# A nanobody interface with small nuclear ribonucleoprotein E

Target, small nuclear ribonucleoprotein E: MSSKQTKQTNLPPINLIFKFLQQSSVVTIWLYEQTQSRIQGKIRGFDEFMNIVIDDAVELSNGKKSELGRILLKGDNITLISSLDV

Starting nanobody: QVQLVESVGGLVQPGDSLRLSCAASGPTSSIYSMAWFRQVPGKEREFVSHIFRSGRTFYADSVEGRFTISRDSAKRTVYLQMNTLAPEDTAAYYCAAALRRRFLTLEPEAFDSWGQGTLVTVSS

Predicted complex (target, then binder):
Amino acid sequence: MSSKQTKQTNLPPINLIFKFLQQSSVVTIWLYEQTQSRIQGKIRGFDEFMNIVIDDAVELSNGKKSELGRILLKGDNITLISSLDV
Amino acid sequence: QVQLVESVGGLVQPGDSLRLSCAASGPTSSIYSMAWFRQVPGKEREFVSHIFRSGRTFYADSVEGRFTISRDSAKRTVYLQMNTLAPEDTAAYYCAAALRRRFLTLEPEAFDSWGQGTLVTVSS
Repeated sequence: MSSKQTKQTNLPPINLIFKFLQQSSVVTIWLYEQTQSRIQGKIRGFDEFMNIVIDDAVELSNGKKSELGRILLKGDNITLISSLDV
Repeated sequence: QVQLVESVGGLVQPGDSLRLSCAASGPTSSIYSMAWFRQVPGKEREFVSHIFRSGRTFYADSVEGRFTISRDSAKRTVYLQMNTLAPEDTAAYYCAAALRRRFLTLEPEAFDSWGQGTLVTVSS
């Protein structure tokens, strides 16, 4: 643990994910190495590995908006999750 | 086929405690997680609490701090300890198990097995 570098600060605590789920918050999610795009939608479910089901998902990239529907985002690809309704 | 049987509920006074149990039988090794829901007549089933196979727990805001979910793996039983009960806690309580997915979700449709429900009445 002490000799190992991790990016745990890039992932929110699992309790925050639960709060977003319970409140039906619209979240914005940034993905690893995709600095010009983000995913927006509502969390529908999650597991203990931070894999997240997003409903009504939309990709926002370079001023373009693409509707994705319901998607699964793998926890390893997520760098940041945020919501305006905390 | 996994079967879930809740303990008998009860009629209690405000401020009382009550412990519900949910005994699982059948191929219980296939259970990913278990949850409690509750339902007041005329309303949708409401999420109460969830426990993952790892033992990690989550609670609806309305019960956090008052209710505790726990598991006795040796007996294949999940418990809901309900403290400081209030009239708004009056409901039919249902135990549920997820057999195919390990996701926490508030949607009752995602749970594969359900108990028949047990009534808890908190008098006013």

The site spans a target helix (Ile14, Asn15, Phe18, Leu21, Gln22), strand residues (Arg44 through Asp47, Asn51, Val53, Leu72) and loop residues Glu48 and Arg70. The nanobody approaches mainly through CDR2 and CDR3, and numbering is sequential along each chain, not an antibody scheme. All structures and outcomes are computed predictions, untested by experiment.

## CDR2 and CDR3 at the hydrophobic surface

Trial 1 models Leu104Phe in CDR3, and the swap appears to impair binding. Binder Leu104 rests against target Phe18 and Phe46 and forms a backbone hydrogen bond with Phe46. Phenylalanine keeps these and reaches target Leu21, but salt bridges to target Asp47 and Glu48 disappear, suggesting that its bulk shifts the fit.

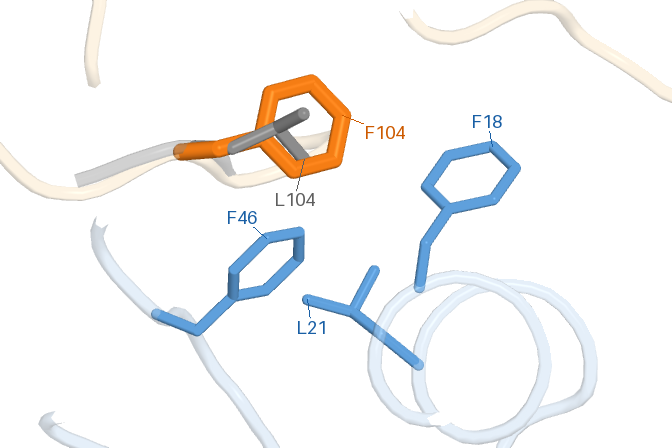
Leu104Phe beside target Phe18, Leu21 and Phe46, with the old side chain gray, the new one orange and target residues blue. The close-ups each come from a single predicted structure, whose polar contacts are dashed; some don't hold up in repeat predictions, and the text doesn't count them.

For trial 2, Phe52Tyr in CDR2, the predicted effect on binding is strongly unfavorable. Binder Phe52 lies against target Glu48, whereas the variant cannot be placed reliably. There may be no room for the added hydroxyl.

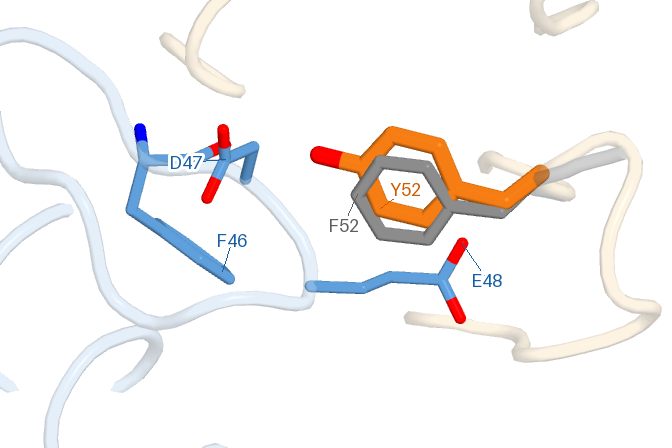
Phe52Tyr laid onto the earlier design's pose, with target Phe46, Asp47 and Glu48.

If Leu106Pro is applied to CDR3 in trial 3, predicted binding falls sharply. Binder Leu106 touches target Leu21 and Gln22, and the variant has no dependable binding arrangement. Proline is shorter and restricts the backbone, which may distort the loop.

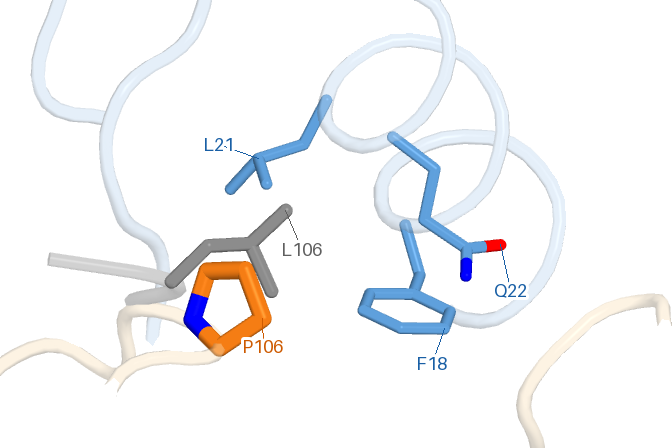
Leu106Pro with target Phe18, Leu21 and Gln22.

## CDR1 and contacts around the helix and strands

Trial 4 models Tyr32Ser in CDR1, which appears to enhance binding. Neither side chain holds a steady target contact. Binder Phe52 gains contact with target Phe46, while binder Arg56 loses its salt bridge to Glu48, so the benefit is presumably indirect. The swap is carried forward.

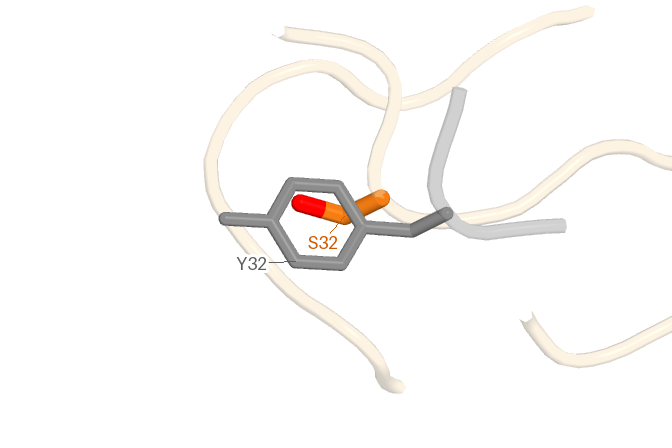
Tyr32Ser, with no target residue close enough to draw.

For trial 5, Arg56Trp in CDR2, the predicted effect is unfavorable. Binder Arg56 now only grazes target Ile14 and Glu48, while tryptophan settles against Pro12 and Ile14. Giving up a positive charge near Glu48 may cost more than this nonpolar contact returns.

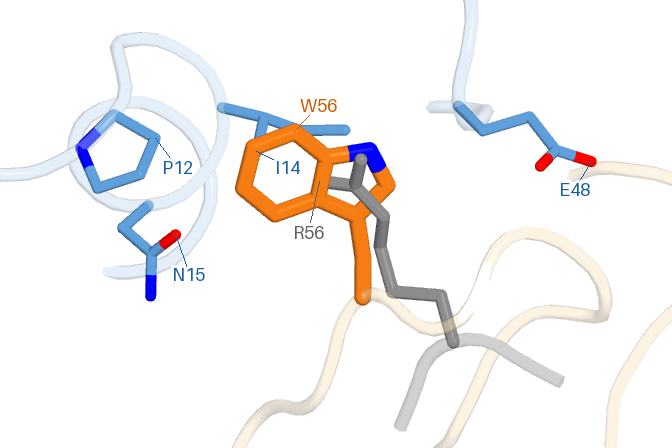
Arg56Trp with target Pro12, Ile14, Asn15 and Glu48.

With Leu106Phe in trial 6, predicted binding goes up. At this stage binder Leu106 contacts only target Leu21, whereas phenylalanine spans Phe18, Leu21 and Gln22. The broader ring probably covers the helix better, outweighing a lost hydrogen bond from the backbone of binder Asp61 to Gln22. This swap joins Tyr32Ser in the best design so far.

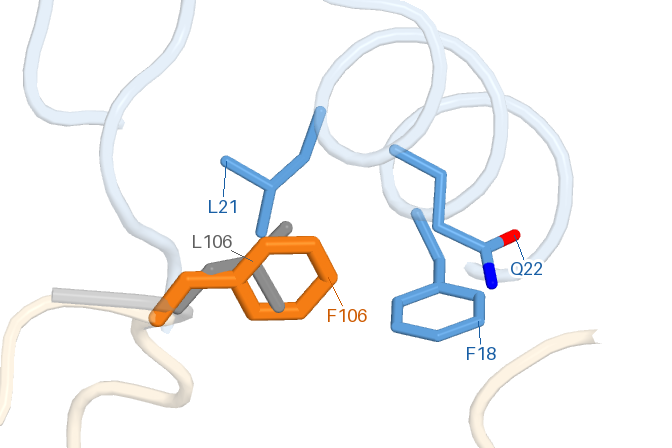
Leu106Phe with target Phe18, Leu21 and Gln22.

Trial 7 models Ser29Phe in CDR1, which appears to leave binding about the same. Neither residue engages the target steadily, and serine stays.

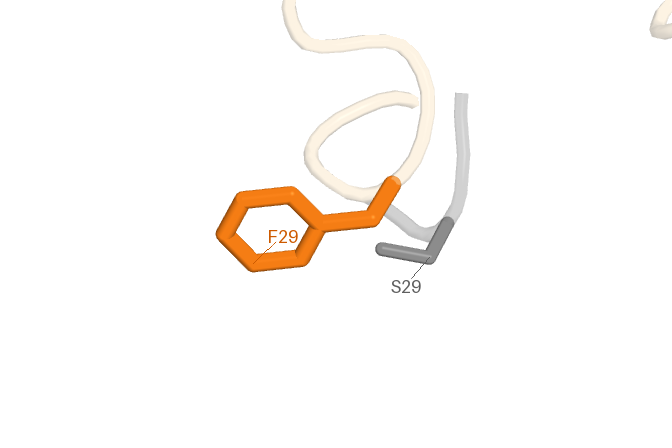
Ser29Phe, with no target residue within drawing range.

For trial 8, Glu107Arg in CDR3, the predicted effect is strongly unfavorable. Binder Glu107 lies along target Arg44 and forms a salt bridge with Arg70. The variant has no reliable placement, plausibly because reversing the charge turns attraction to these arginines into repulsion.

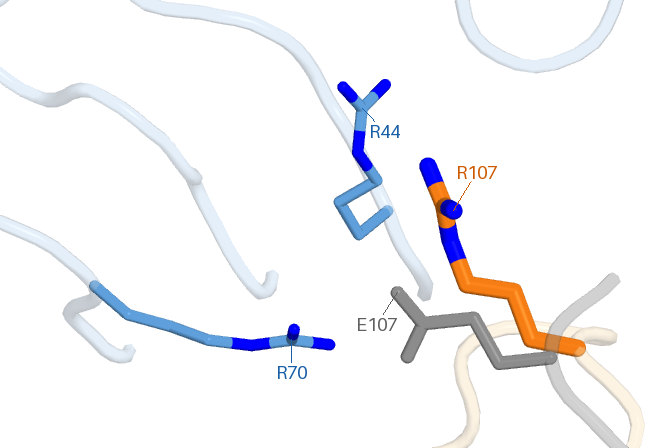
Glu107Arg laid onto the earlier design's pose, with target Arg44 and Arg70.

If Phe58Trp is applied to CDR2 in trial 9, predicted binding goes down. Both rings contact target Ile14, Asn15, Phe18 and Phe46, but the larger one seems to displace its neighbors. Binder Phe52 loses target Phe46, and binder Arg56 trades contact with Ile14 for a hydrogen bond to Asn15.

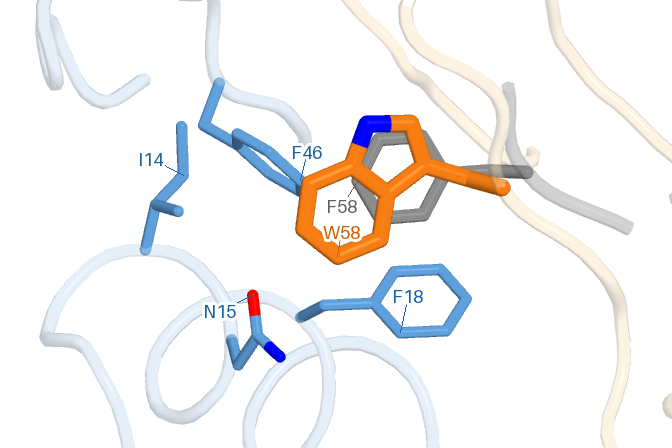
Phe58Trp with target Ile14, Asn15, Phe18 and Phe46.

## CDR3 along the target strand

Trial 10 models Leu104Phe again, now alongside Ser32 and Phe106, and it appears to impair binding severely. The ring again adds target Leu21. Binder Glu107 loses its salt bridge to Arg70, and binder Asp61 exchanges its hydrogen bond to Gln22 for a salt bridge to Lys19. Crowding with Phe106, which also meets Phe18 and Leu21, could explain the larger penalty.

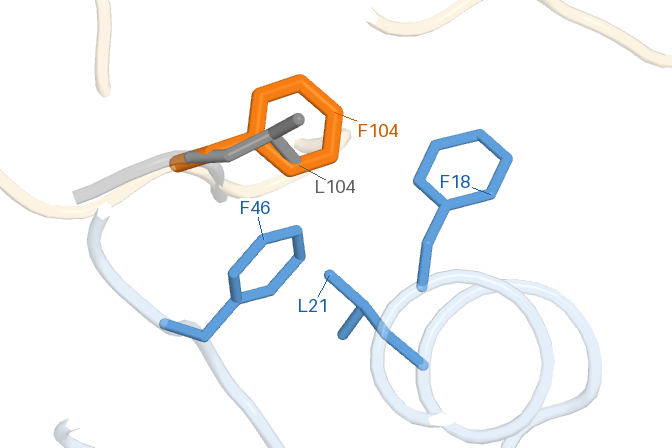
Leu104Phe with target Phe18, Leu21 and Phe46.

For trial 11, Leu104Tyr, the predicted effect is strongly unfavorable. The model finds no convincing arrangement for the complex. Tyrosine would bring both bulk and a polar hydroxyl to the greasy space leucine occupies beside target Phe18 and Phe46.

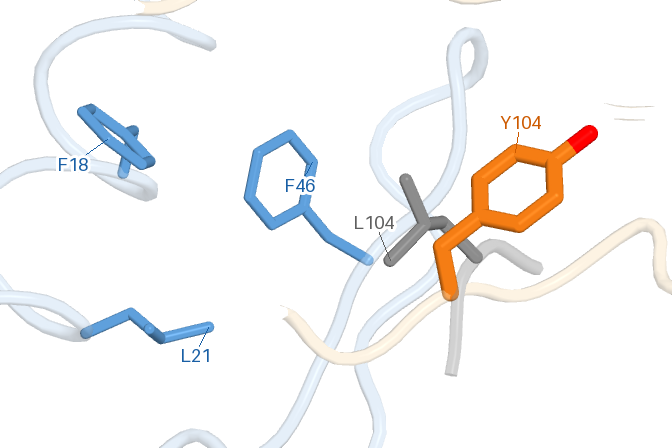
Leu104Tyr with target Phe18, Leu21 and Phe46.

With Leu104Ile in trial 12, predicted binding drops steeply. The backbone bond to target Phe46 survives, but the nonpolar contacts with Phe18 and Phe46 vanish. Binder Thr105 and Glu107 also lose their polar links, despite new salt bridges elsewhere to target Lys19. Isoleucine is leucine's size but branches nearer the backbone, so shape seems to matter as well as hydrophobicity.

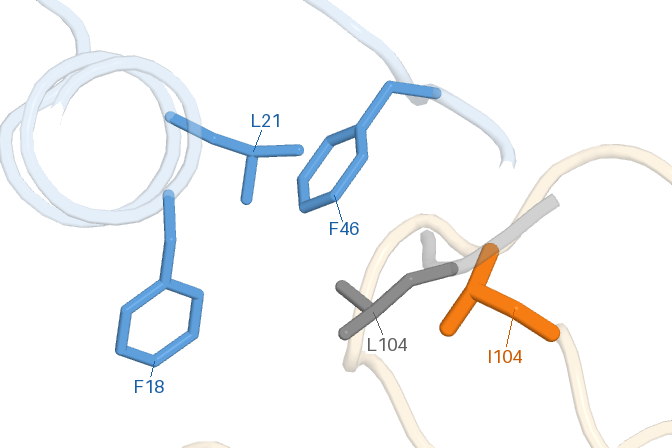
Leu104Ile with target Phe18, Leu21 and Phe46.

Trial 13 models Leu104Asn, which appears to weaken binding greatly. Of leucine's contacts, only the backbone bond remains, and binder Asp61 and Thr105 lose hydrogen bonds to target Gln22 and Arg44. Asparagine branches like leucine, but its polar amide is probably a poor partner for the target's aromatic rings.

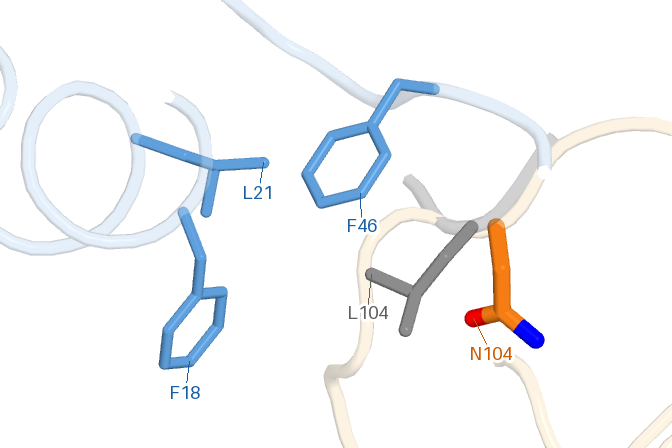
Leu104Asn with target Phe18, Leu21 and Phe46.

For trial 14, Thr105Asp, the predicted effect is strongly unfavorable. Binder Thr105 hydrogen-bonds to the backbone of target Arg44, and aspartate forms a salt bridge with that arginine instead. Binder Leu104 loses its nonpolar contacts with Phe18 and Phe46, suggesting that the new pairing pulls the loop out of position.

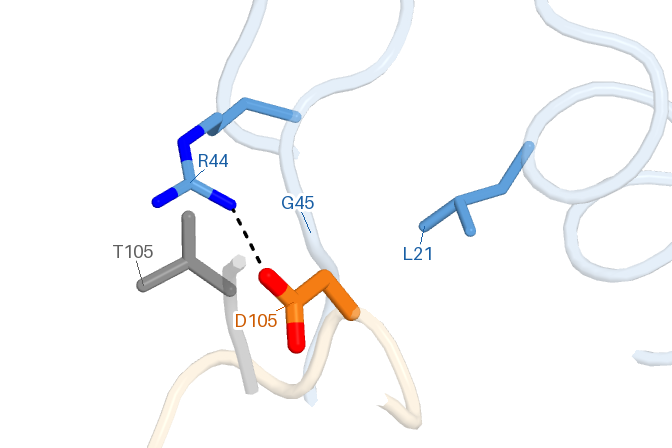
Thr105Asp with target Leu21, Arg44 and Gly45.

## The helix edge and the surface around Phe46

If Tyr59Ile is applied to CDR2 in trial 15, predicted binding stays roughly flat. Both side chains only brush target Phe18 and Gln22. Binder Asp61 engages Gln22 more closely without a clear benefit, and tyrosine stays.

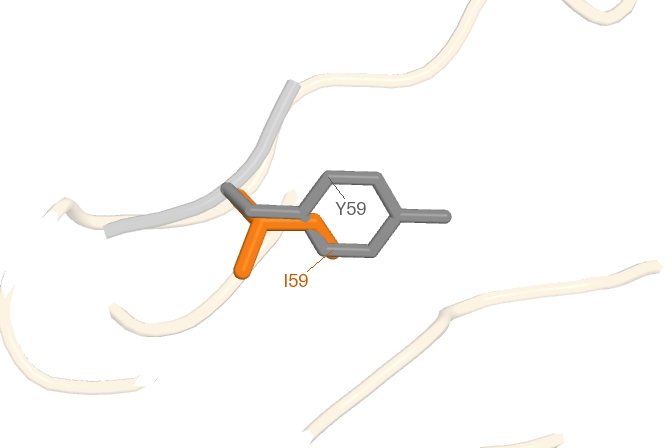
Tyr59Ile, with no target residue near enough to be shown.

Trial 16 models Arg102Asp in CDR3, which appears to enhance binding. Binder Arg102 lies against target Asp47 and Phe49, whereas aspartate gives up both and sits near the like-charged Glu48. These contacts do not explain the gain. It may come from resettling elsewhere: binder Phe103 adds target Gly45 and binder Asp61 draws closer to Gln22, though binder Phe58 loses Phe46. The swap is carried forward.

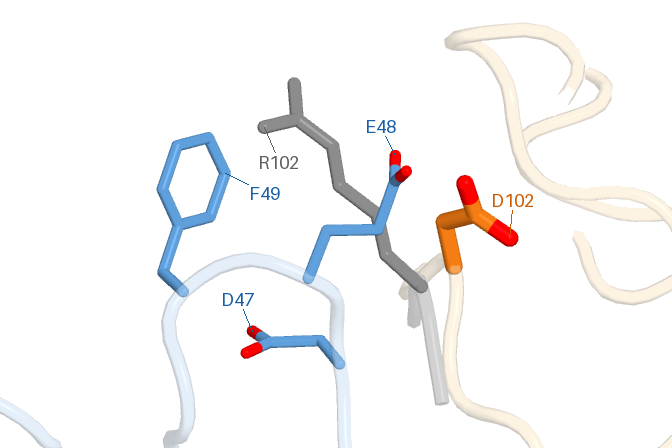
Arg102Asp with target Asp47, Glu48 and Phe49.

For trial 17, Phe52Val, the predicted effect is strongly unfavorable. Binder Phe52 now covers target Phe46, Asp47 and Glu48, but valine reaches only Glu48, and binder Asp61 leaves Gln22 for Lys19. Together with Phe52Tyr, this suggests a space that suits a full ring without a polar tip.

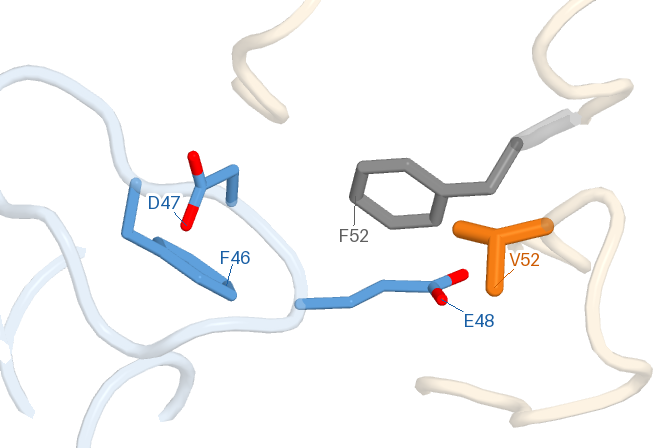
Phe52Val with target Phe46, Asp47 and Glu48.

With Leu104Asp in trial 18, predicted binding falls sharply. The variant cannot be positioned with confidence, probably because a charge is costly to bury against target Phe18 and Phe46, where leucine sits.

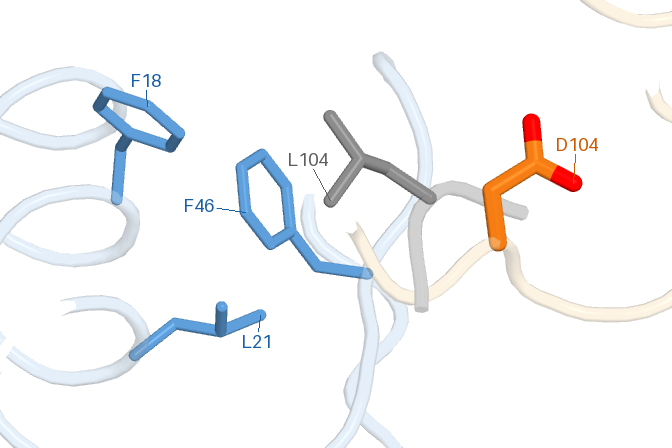
Leu104Asp with target Phe18, Leu21 and Phe46.

## The interface as a whole

The best design overall carries Tyr32Ser, Leu106Phe and Arg102Asp. Its interface is modeled with confidence, and it is predicted to bind far better than the starting nanobody.

Final design: QVQLVESVGGLVQPGDSLRLSCAASGPTSSISSMAWFRQVPGKEREFVSHIFRSGRTFYADSVEGRFTISRDSAKRTVYLQMNTLAPEDTAAYYCAAALRRDFLTFEPEAFDSWGQGTLVTVSS

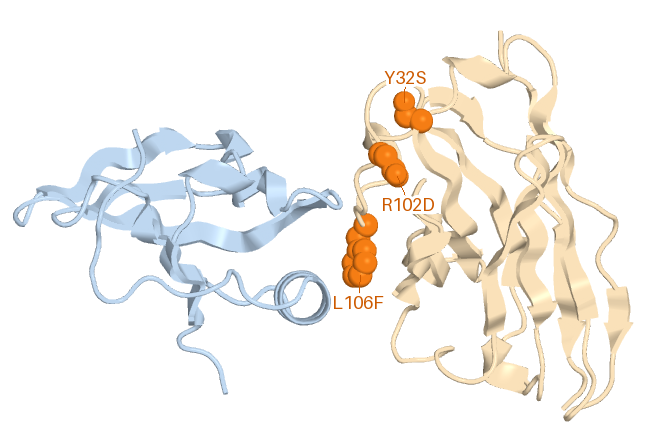
The final complex, with the target pale blue, the binder pale orange and the changed side chains as orange spheres.

The predictions favor closely fitted nonpolar side chains around target Phe18, Leu21 and Phe46. Binder position 104 prefers leucine to every aromatic, differently branched, polar or charged replacement tried, and keeping its backbone bond to Phe46 is not enough. Phenylalanine is favored at binder positions 52, 58 and 106. Binder Phe47 and Phe103 also contact the target's hydrophobic surface, though neither is varied.

Around this core, the predictions favor binder Thr105 bonded to the backbone of target Arg44, acidic Glu107 facing target Arg44 and Arg70, and arginine over tryptophan at binder position 56. Binder Ser54 and Asp61, both untested, supply hydrogen bonds to target Glu48 and Gln22. Ser32 and Asp102 help for reasons that remain uncertain.

Beyond replacing Leu104, the changes to avoid on these predictions are a hydroxyl or a small side chain at binder position 52, a larger ring at 58, aspartate at 105, proline at 106 and a positive charge at 107.